# Mutations in a minibinder against a PIG-L family deacetylase

The target is a PIG-L family deacetylase from Alphaproteobacteria.

Target sequence: MTERYNAPLLAAAAAAPFATIDELSGGGAVLVLAPHPDDETLACGAAIAAAAEAEIEVRVAIVTDGSRSHRASARFPAERLAALRRREVTRAVGILSEGHVTPIWLGYTDLAAPEDEATFLELADRLGDLSGISAVWTTWGGDPHPDHLRTWRLALWLSARLGSQLWGCPVWGRLGTSWPVPRAMRRFASDPWRPRKARAVEAHVSQMTRLIDDDPDGFMMPPGLKTHFIATDEIFIRS

Starting binder sequence: MSIPEKQYEAVKNKTLEEYERLVKEFLKYIDFKGKKIYVVALLQEGEYFLKILVLSKKGARVFVYELKKEGE

Predicted complex (target, then binder):
């Protein structure tokens, strides 16, 4: 089980300064934008737990419903898979926040995350009052997935409107060697939160196990990559 | 291996505009022989890349190709 890691990125991250949770929050409330249910836990689950423990207000918004991870499953057609994944991320965020945070479910279809300003405006209205948000955390703009790129563009647009910080947290960008490395990195020490993050990762049962086994193309997180996300510090790339 | 090379050949030497259009054409996914393939074009630290994420029962791989603007 050998993953092809982005060695330059990971080496730069291992040399990066540690951030405190106060630095990552920008002194106010945090909005987490997850392209799919599980990205919030994989990318920044330890930081979410730390923010909740520090009584920093955290809002977690799940952009898409993840309904295409097992597209050919007869047992879990799209609507049923979306409902399952909504329950999984609700439990995962509950574990991370010790019950204090319930994710906001935006419900866009998997592979159809918002990508234009009119839709961004509608989405922003659905998020409610965003005054007080001083930092946005989302997946990294270098992540090789269309919904991650779309969500990154949404986060850029939103953080500009709010005047907030914007942090990108690699998920798929931890794979695939690329140069140059980002210049503005922080790492978040995940050791104190690692048992809680592990439980939250495992709460995404449809993604972390063979629960759905009737789709030969169905996603399952490779065990080595799951271990990597749980065991390593989280990476925050300042925009 | 053969899938990533085909995708790379489809997009190398494209203009930025053609490239962004091509990425929009792949903004869903390509389901091919038991693999989910996601192709994006993106800017990272001033450099343009084509990145290909391949998900299969054997694992996850990412292939990265630096793109050059036409007219060199």
């Amino acid at each position: 089980m050998t993953e092809r890691y982005n060695a330059p990125l990971l080496a730069a991250a291992a040399a990066a300064p540690f951030a405190t949770i106060d630095e990552l929050s920008g002194g106010g409330a945090v909005l987490v934008l997850a392209p799919h249910p599980d990205d919030e836990t994989l990318a920044c689950g330890a930081a979410i737990a730390a923010a909740a423990e520090a009584e920093i207000e955290v809002r977690v918004a799940i952009v898409t419903d993840g309904s295409r991870s097992h597209r050919a499953s007869a047992r879990f057609p799209a609507e049923r898979l979306a409902a399952l994944r909504r329950r999984e991320v609700t439990r995962a965020v509950g574990i991370l926040s010790e019950g204090h945070v319930t994710p906001i479910w935006l419900g866009y279809t998997d592979l159809a995350a918002p990508e234009d300003e009119a839709t961004f405006l509608e989405l922003a209205d659905r998020l409610g009052d965003l005054s007080g948000i001083s930092a946005v955390w989302t997946t990294w703009g270098g992540d090789p997935h269309p919904d991650h790129l779309r969500t990154w563009r949404l986060a850029l647009w939103l953080s500009a409107r709010l005047g907030s910080q914007l942090w990108g947290c690699p998920v798929w960008g931890r794979l695939g060697t690329s140069w140059p490395v980002p210049r503005a990195m922080r790492r978040f020490a995940s050791d104190p939160w690692r048992p809680r993050k592990a439980r939250a990762v495992e709460a995404h049962v449809s993604q972390m196990t063979r629960l759905i086994d009737d789709d030969p193309d169905g996603f399952m997180m490779p065990p080595g990559l799951k271990t990597h996300f749980i065991a390593t510090d989280e990476i925050f790339i300042r925009s | 291996m053969s899938i990533p090379e085909k995708q790379y050949e489809a997009v190398k030497n494209k203009t930025l505009e053609e490239y962004e259009r091509l990425v929009k054409e792949f903004l869903k996914y390509i389901d091919f022989k038991g693999k989910k393939i996601y192709v994006v074009a993106l800017l990272q630290e001033g450099e343009y890349f084509l990145k290909i994420l391949v998900l299969s029962k054997k694992g996850a791989r990412v292939f990265v190709y630096e793109l050059k603007k036409e007219g060199e």

All structures and outcomes described here are computed, and none has been measured.

## L to K at position 55

The first candidate changes binder L to K at position 55, and computed binding goes down sharply. On the third strand, L55 rests against the target's W172 and F219, whereas the lysine variant has no reliable placement. These aromatic rings probably suit leucine better than a charge that needs water. The starting design remains the incumbent.

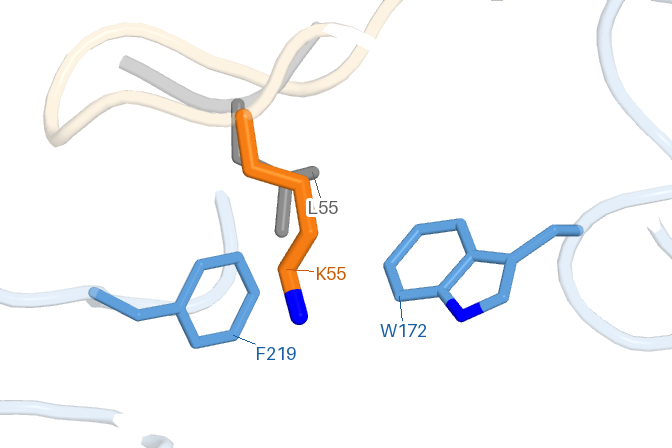
L to K at position 55, with the old side chain in gray, the new one in orange and target W172 and F219 in blue. In every panel, a dashed line is a polar contact in that particular model; the discussion ignores those that don't recur across predictions.

## A to M at position 60

Mutating A to M at position 60 is computed to be strongly unfavorable. The alanine, on the fourth strand, only grazes target E3, W172, L175, P222 and L225. Such light contact might suggest room to grow, but methionine leaves the binding mode uncertain, so the space may be tight.

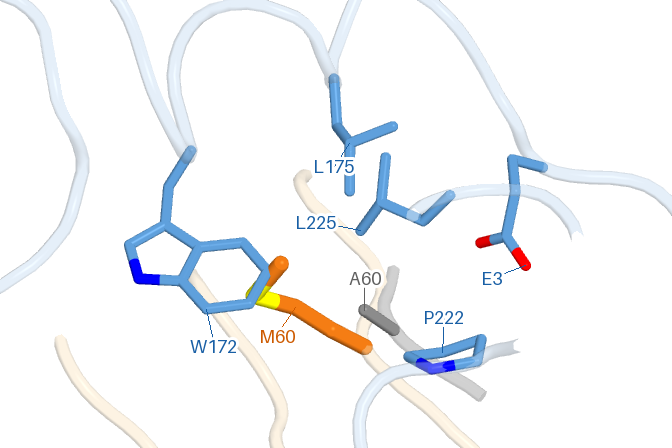
A to M at position 60, overlaid on the earlier pose near target W172, L175, P222 and L225.

## E to Y at position 47

With E to Y at position 47, computed binding goes up. The third-strand glutamate hardly reaches target W179 and P180, while tyrosine lies against P180. Aromatic rings stack well on proline, which may explain the gain. Elsewhere, the backbone of binder V23 gains a hydrogen bond to target R153. This candidate becomes the incumbent.

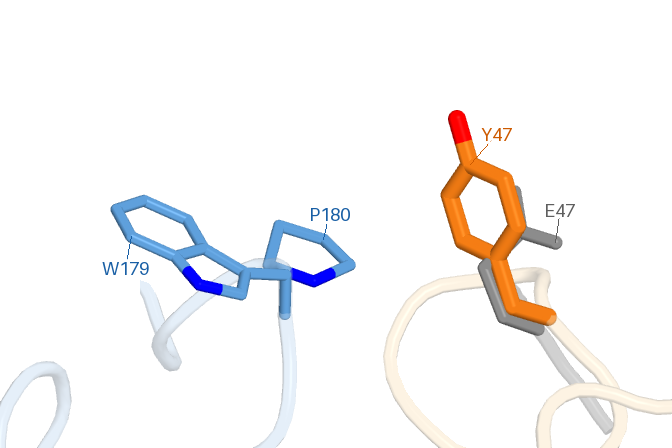
E to Y at position 47, beside target W179 and P180.

## E to I at position 45 and A to W at position 60

Combining E to I at position 45 with A to W at position 60 sends computed binding far down. In the incumbent, the binder's loop residue E45 lies against target P180 and P182, and its A60 now rests on target W172. The candidate cannot be placed with confidence. Crowding by tryptophan would agree with the methionine result, although the isoleucine may also contribute.

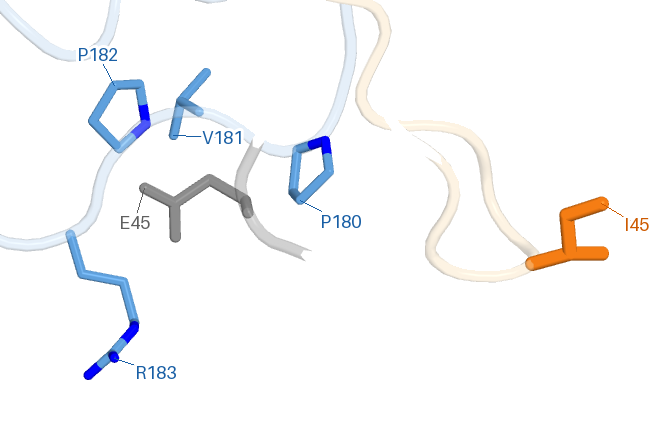
E to I at position 45, superimposed on the earlier pose beside target P180 through R183.

## V to S at position 62

V to S at position 62 is computed to be highly unfavorable. This fourth-strand valine nestles against target P144, L175 and G176, and no dependable complex emerges without it. Serine offers less nonpolar surface and is a poorer strand former, and either difference could matter.

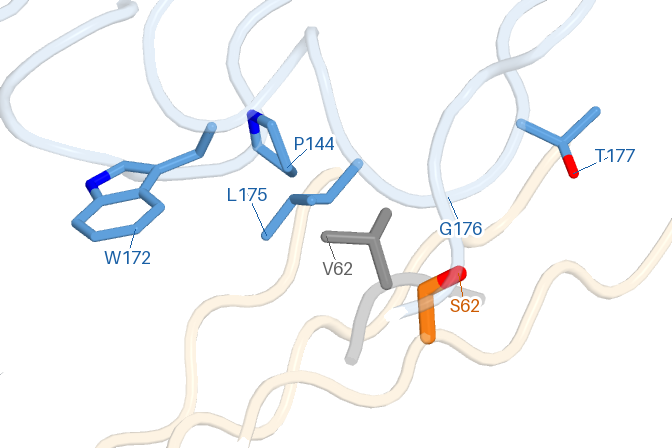
V to S at position 62, among target P144, W172, L175, G176 and T177.

## L to K at position 42 and F to P at position 49

Computed binding goes down steeply when L to K at position 42 accompanies F to P at position 49. Binder L42, on the second strand, contacts target G142, and F49, on the third, brushes target W179. The variant has no convincing pose. Lysine brings charge to a nonpolar contact and proline removes a backbone hydrogen-bond donor from a strand, but their effects cannot be separated.

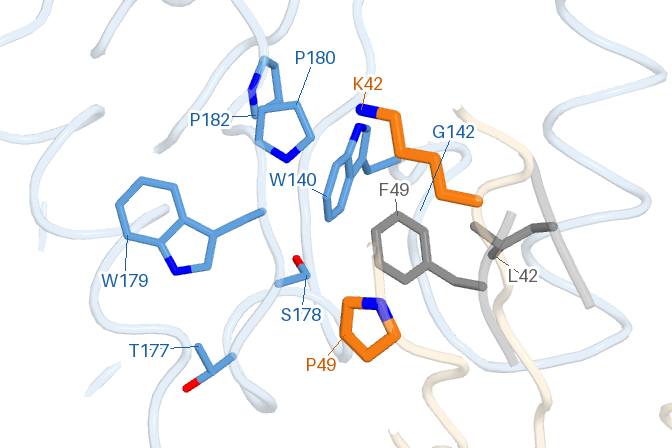
L to K at position 42 and F to P at position 49, laid over the earlier pose with target residues including G142 and W179.

## Y to L at position 29 and A to K at position 60

The pairing of Y to L at position 29 and A to K at position 60 is computed to be very unfavorable. On the first strand, Y29 hydrogen-bonds to target R71 and leans on target L111. Leucine cannot make that bond, and lysine puts a long, charged chain where alanine meets target W172. Either could account for the loss of a well-defined complex.

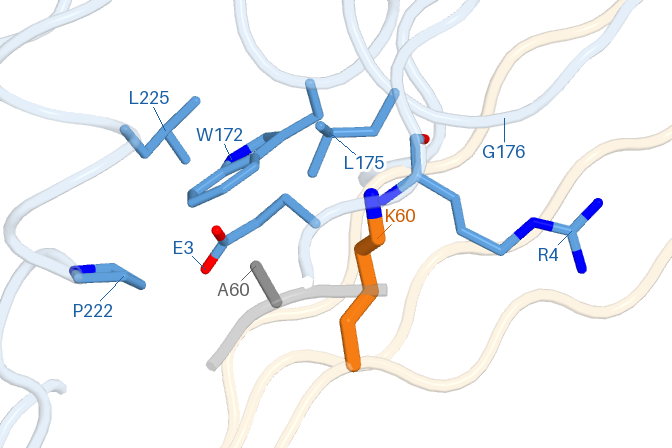
A to K at position 60, set onto the earlier pose near target E3, W172 and L175.

## D to S at position 31 and Y to K at position 38

After D to S at position 31 and Y to K at position 38, computed binding goes down by a wide margin. The first-strand aspartate forms a salt bridge with target R71, and the second-strand tyrosine covers target L111, H145 and P146. The candidate, which has no trustworthy placement, gives up both the negative charge and the ring, so neither loss can be singled out.

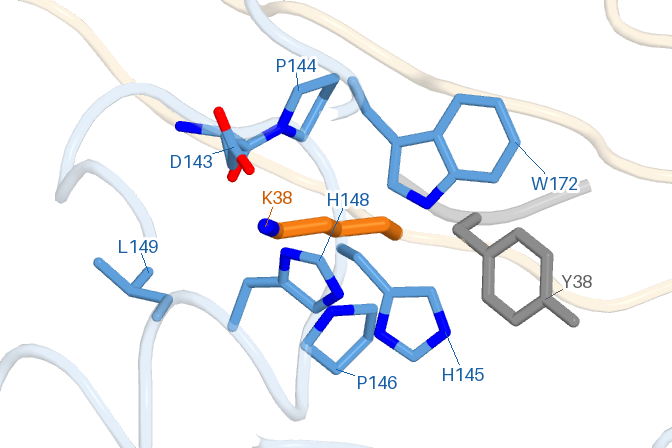
Y to K at position 38, overlaid on the earlier pose near target P144, H145 and P146.

## F to I at position 49

On its own, F to I at position 49 is computed to be markedly unfavorable. Phenylalanine only skims target W179, and isoleucine makes no persistent contact, yet the whole pose shifts. Binder G34 and K36 pick up target D217 and S69, respectively, while binder V23 loses target R153 and binder L27 leaves target P146 and R150. The local contacts do not explain so large an effect, and the ring may instead support the binder's own structure.

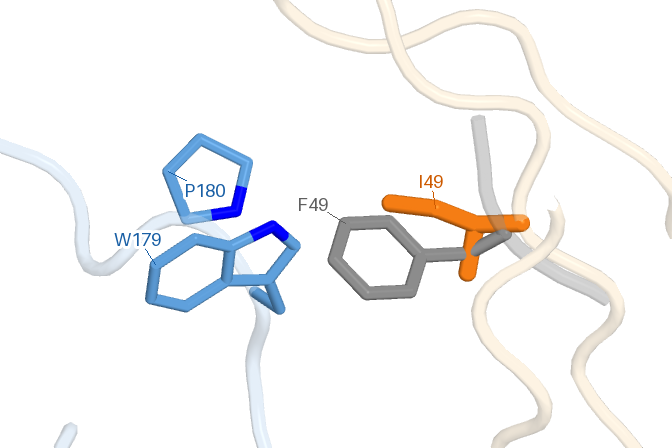
F to I at position 49, next to target W179 and P180.

## A to L at position 60

A to L at position 60 drives computed binding far down. Alanine fits against target W172, but with leucine the pose becomes uncertain. Since every larger residue tried here fares badly, alone or paired, limited space is the likeliest explanation.

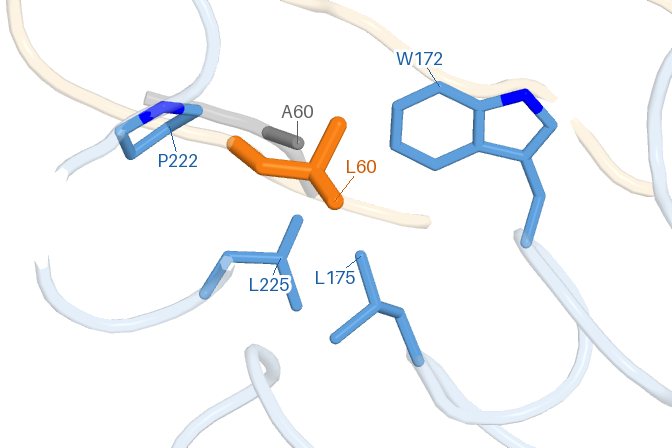
A to L at position 60, with target W172, L175, P222 and L225.

## L to V at position 42

The mutation L to V at position 42 is computed to be favorable. Leucine touches target G142, whereas valine settles against target L149, and binder V64 loses its contact with target S178. A compact, nonpolar residue that favors strands may simply seat better here. The incumbent now carries Y47 and V42.

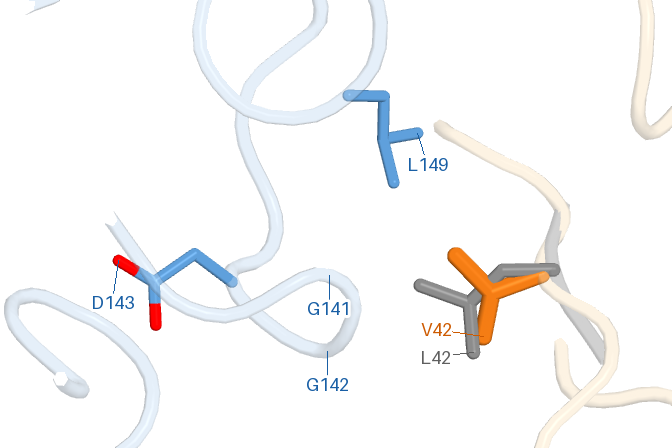
L to V at position 42, near target G141, G142, D143 and L149.

## L to Q at position 27 and A to L at position 41

Computed binding goes up with L to Q at position 27 and A to L at position 41. In the incumbent, first-strand L27 has no lasting target contact. Glutamine lies along target P146 and L149 and hydrogen-bonds to target R150, apparently suiting a place where nonpolar surface meets charge. Second-strand position 41 only grazes L149 before and after, and the backbone of binder A60 gains a hydrogen bond to target E3. The contacts point toward glutamine, but neither mutation is tested alone. Both enter the incumbent.

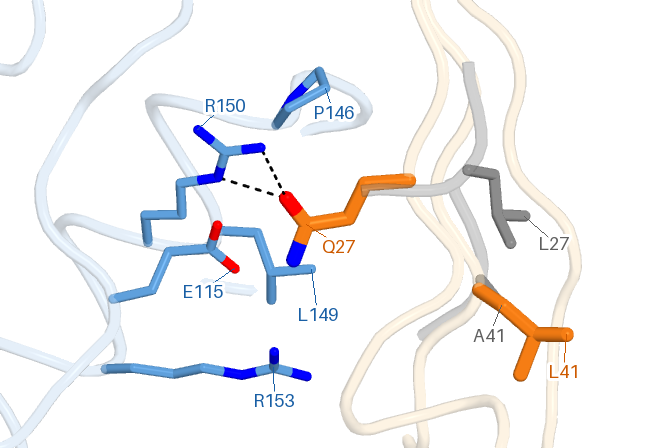
L to Q at position 27 and A to L at position 41, with target residues including P146, L149 and R150.

## L to M at position 53 and A to G at position 60

Together, L to M at position 53 and A to G at position 60 are computed to be unfavorable. On the third strand, methionine keeps leucine's contacts with target P144 and W172 and adds H145. Glycine loses alanine's contact with W172 and its backbone bond to target E3. Contacts rearrange around the target's P216 to F219 loop, and binder Y29 loses its bond to target R71. Alanine's methyl group may be needed, although methionine could share responsibility.

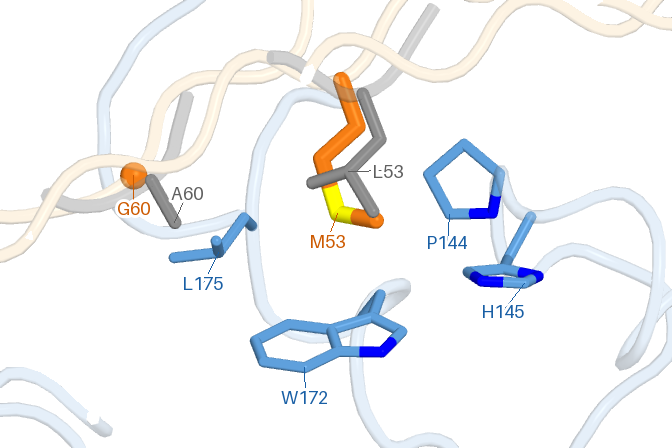
L to M at position 53 and A to G at position 60, beside target P144, H145, W172 and L175.

## L to R at position 53

For L to R at position 53, computed binding goes down greatly. Arginine retains the contacts with target P144 and W172, and also touches and hydrogen-bonds to target H145. Among other changes, binder Q44 moves from target W140 toward G141 and G142, and binder A60 loses its bond to target E3. The added contacts probably cannot repay the cost of burying a charge in a largely nonpolar site.

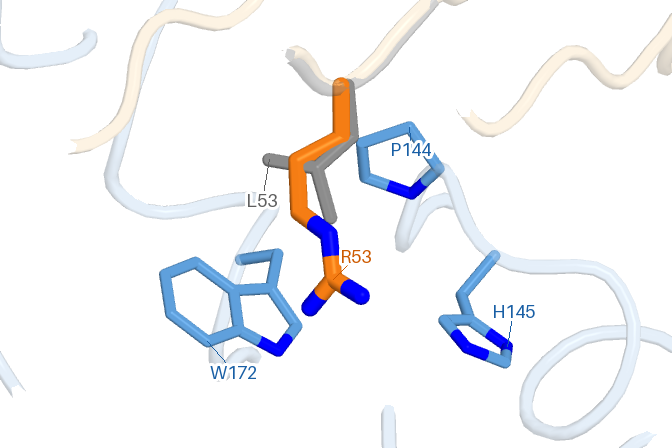
L to R at position 53, against target P144, H145 and W172.

## Y to R at position 29

Changing Y to R at position 29 is computed to be unfavorable. Tyrosine's hydrogen bond to target R71 and contact with target L111 both disappear, and arginine finds no stable partner. Repulsion from R71 may help keep it away.

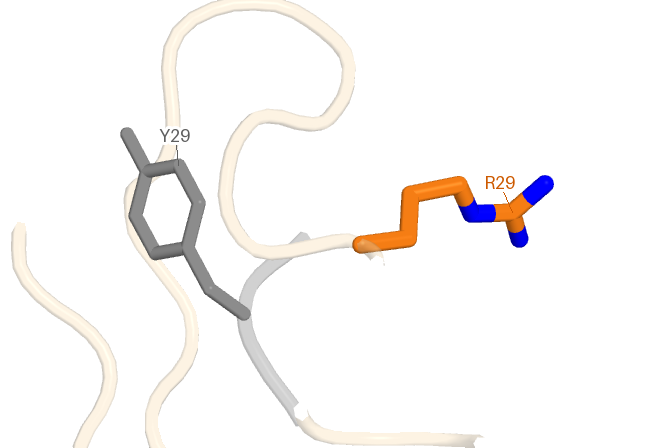
Y to R at position 29, with the old binder laid onto the new pose and no target residue near enough to draw.

## Q to M at position 44 and F to Y at position 49

With Q to M at position 44 and F to Y at position 49, computed binding stays about level. On the second strand, methionine keeps glutamine's contact with target W140 and adds G141 and G142. Tyrosine lies against target W179 and P180, engaging the target more than phenylalanine does. However, binder Y47 loses target P180 and binder V64 loses target T177, so gains and losses may cancel. The incumbent is retained.

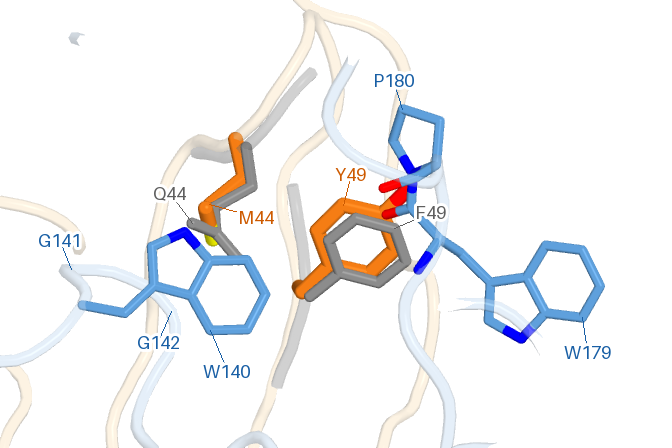
Q to M at position 44 and F to Y at position 49, with target W140, G141, G142, W179 and P180.

## The resulting design and what the target favors

The best design combines E to Y at position 47, L to V at position 42, L to Q at position 27 and A to L at position 41. Its computed binding is far above that of the starting design, and its interface is predicted with confidence.

Final binder sequence: MSIPEKQYEAVKNKTLEEYERLVKEFQKYIDFKGKKIYVVLVLQEGYYFLKILVLSKKGARVFVYELKKEGE

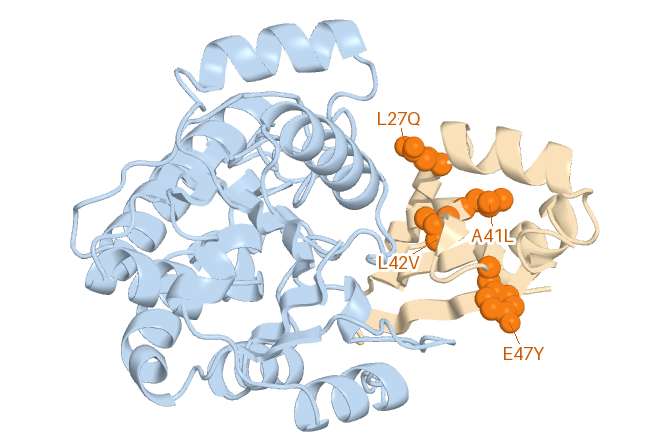
The final complex, with the target in pale blue, the binder in pale orange and side chains that differ from the start as orange spheres.

The predictions favor a largely nonpolar sheet face over the target's P144 to L149 stretch, W172, L175 and F219. Binder Y38, V40, V42, L53, L55 and V62 supply this face, with valine preferred to leucine at position 42. Alanine is the best residue tried at position 60, beside target W172.

Around this core, the modelled interface uses binder Y47 against target P180, Y29 and D31 to engage target R71, and Q27 to reach target R150, although the last two are never tested in isolation. Position 49 appears to need an aromatic ring despite phenylalanine's slight contact with the target.

The predictions disfavor positive charge at binder positions 29, 53 and 55, serine at 62, isoleucine at 49 and anything bulkier than alanine at 60. They favor side chains that match the size and polarity of their site over those that merely add contacts.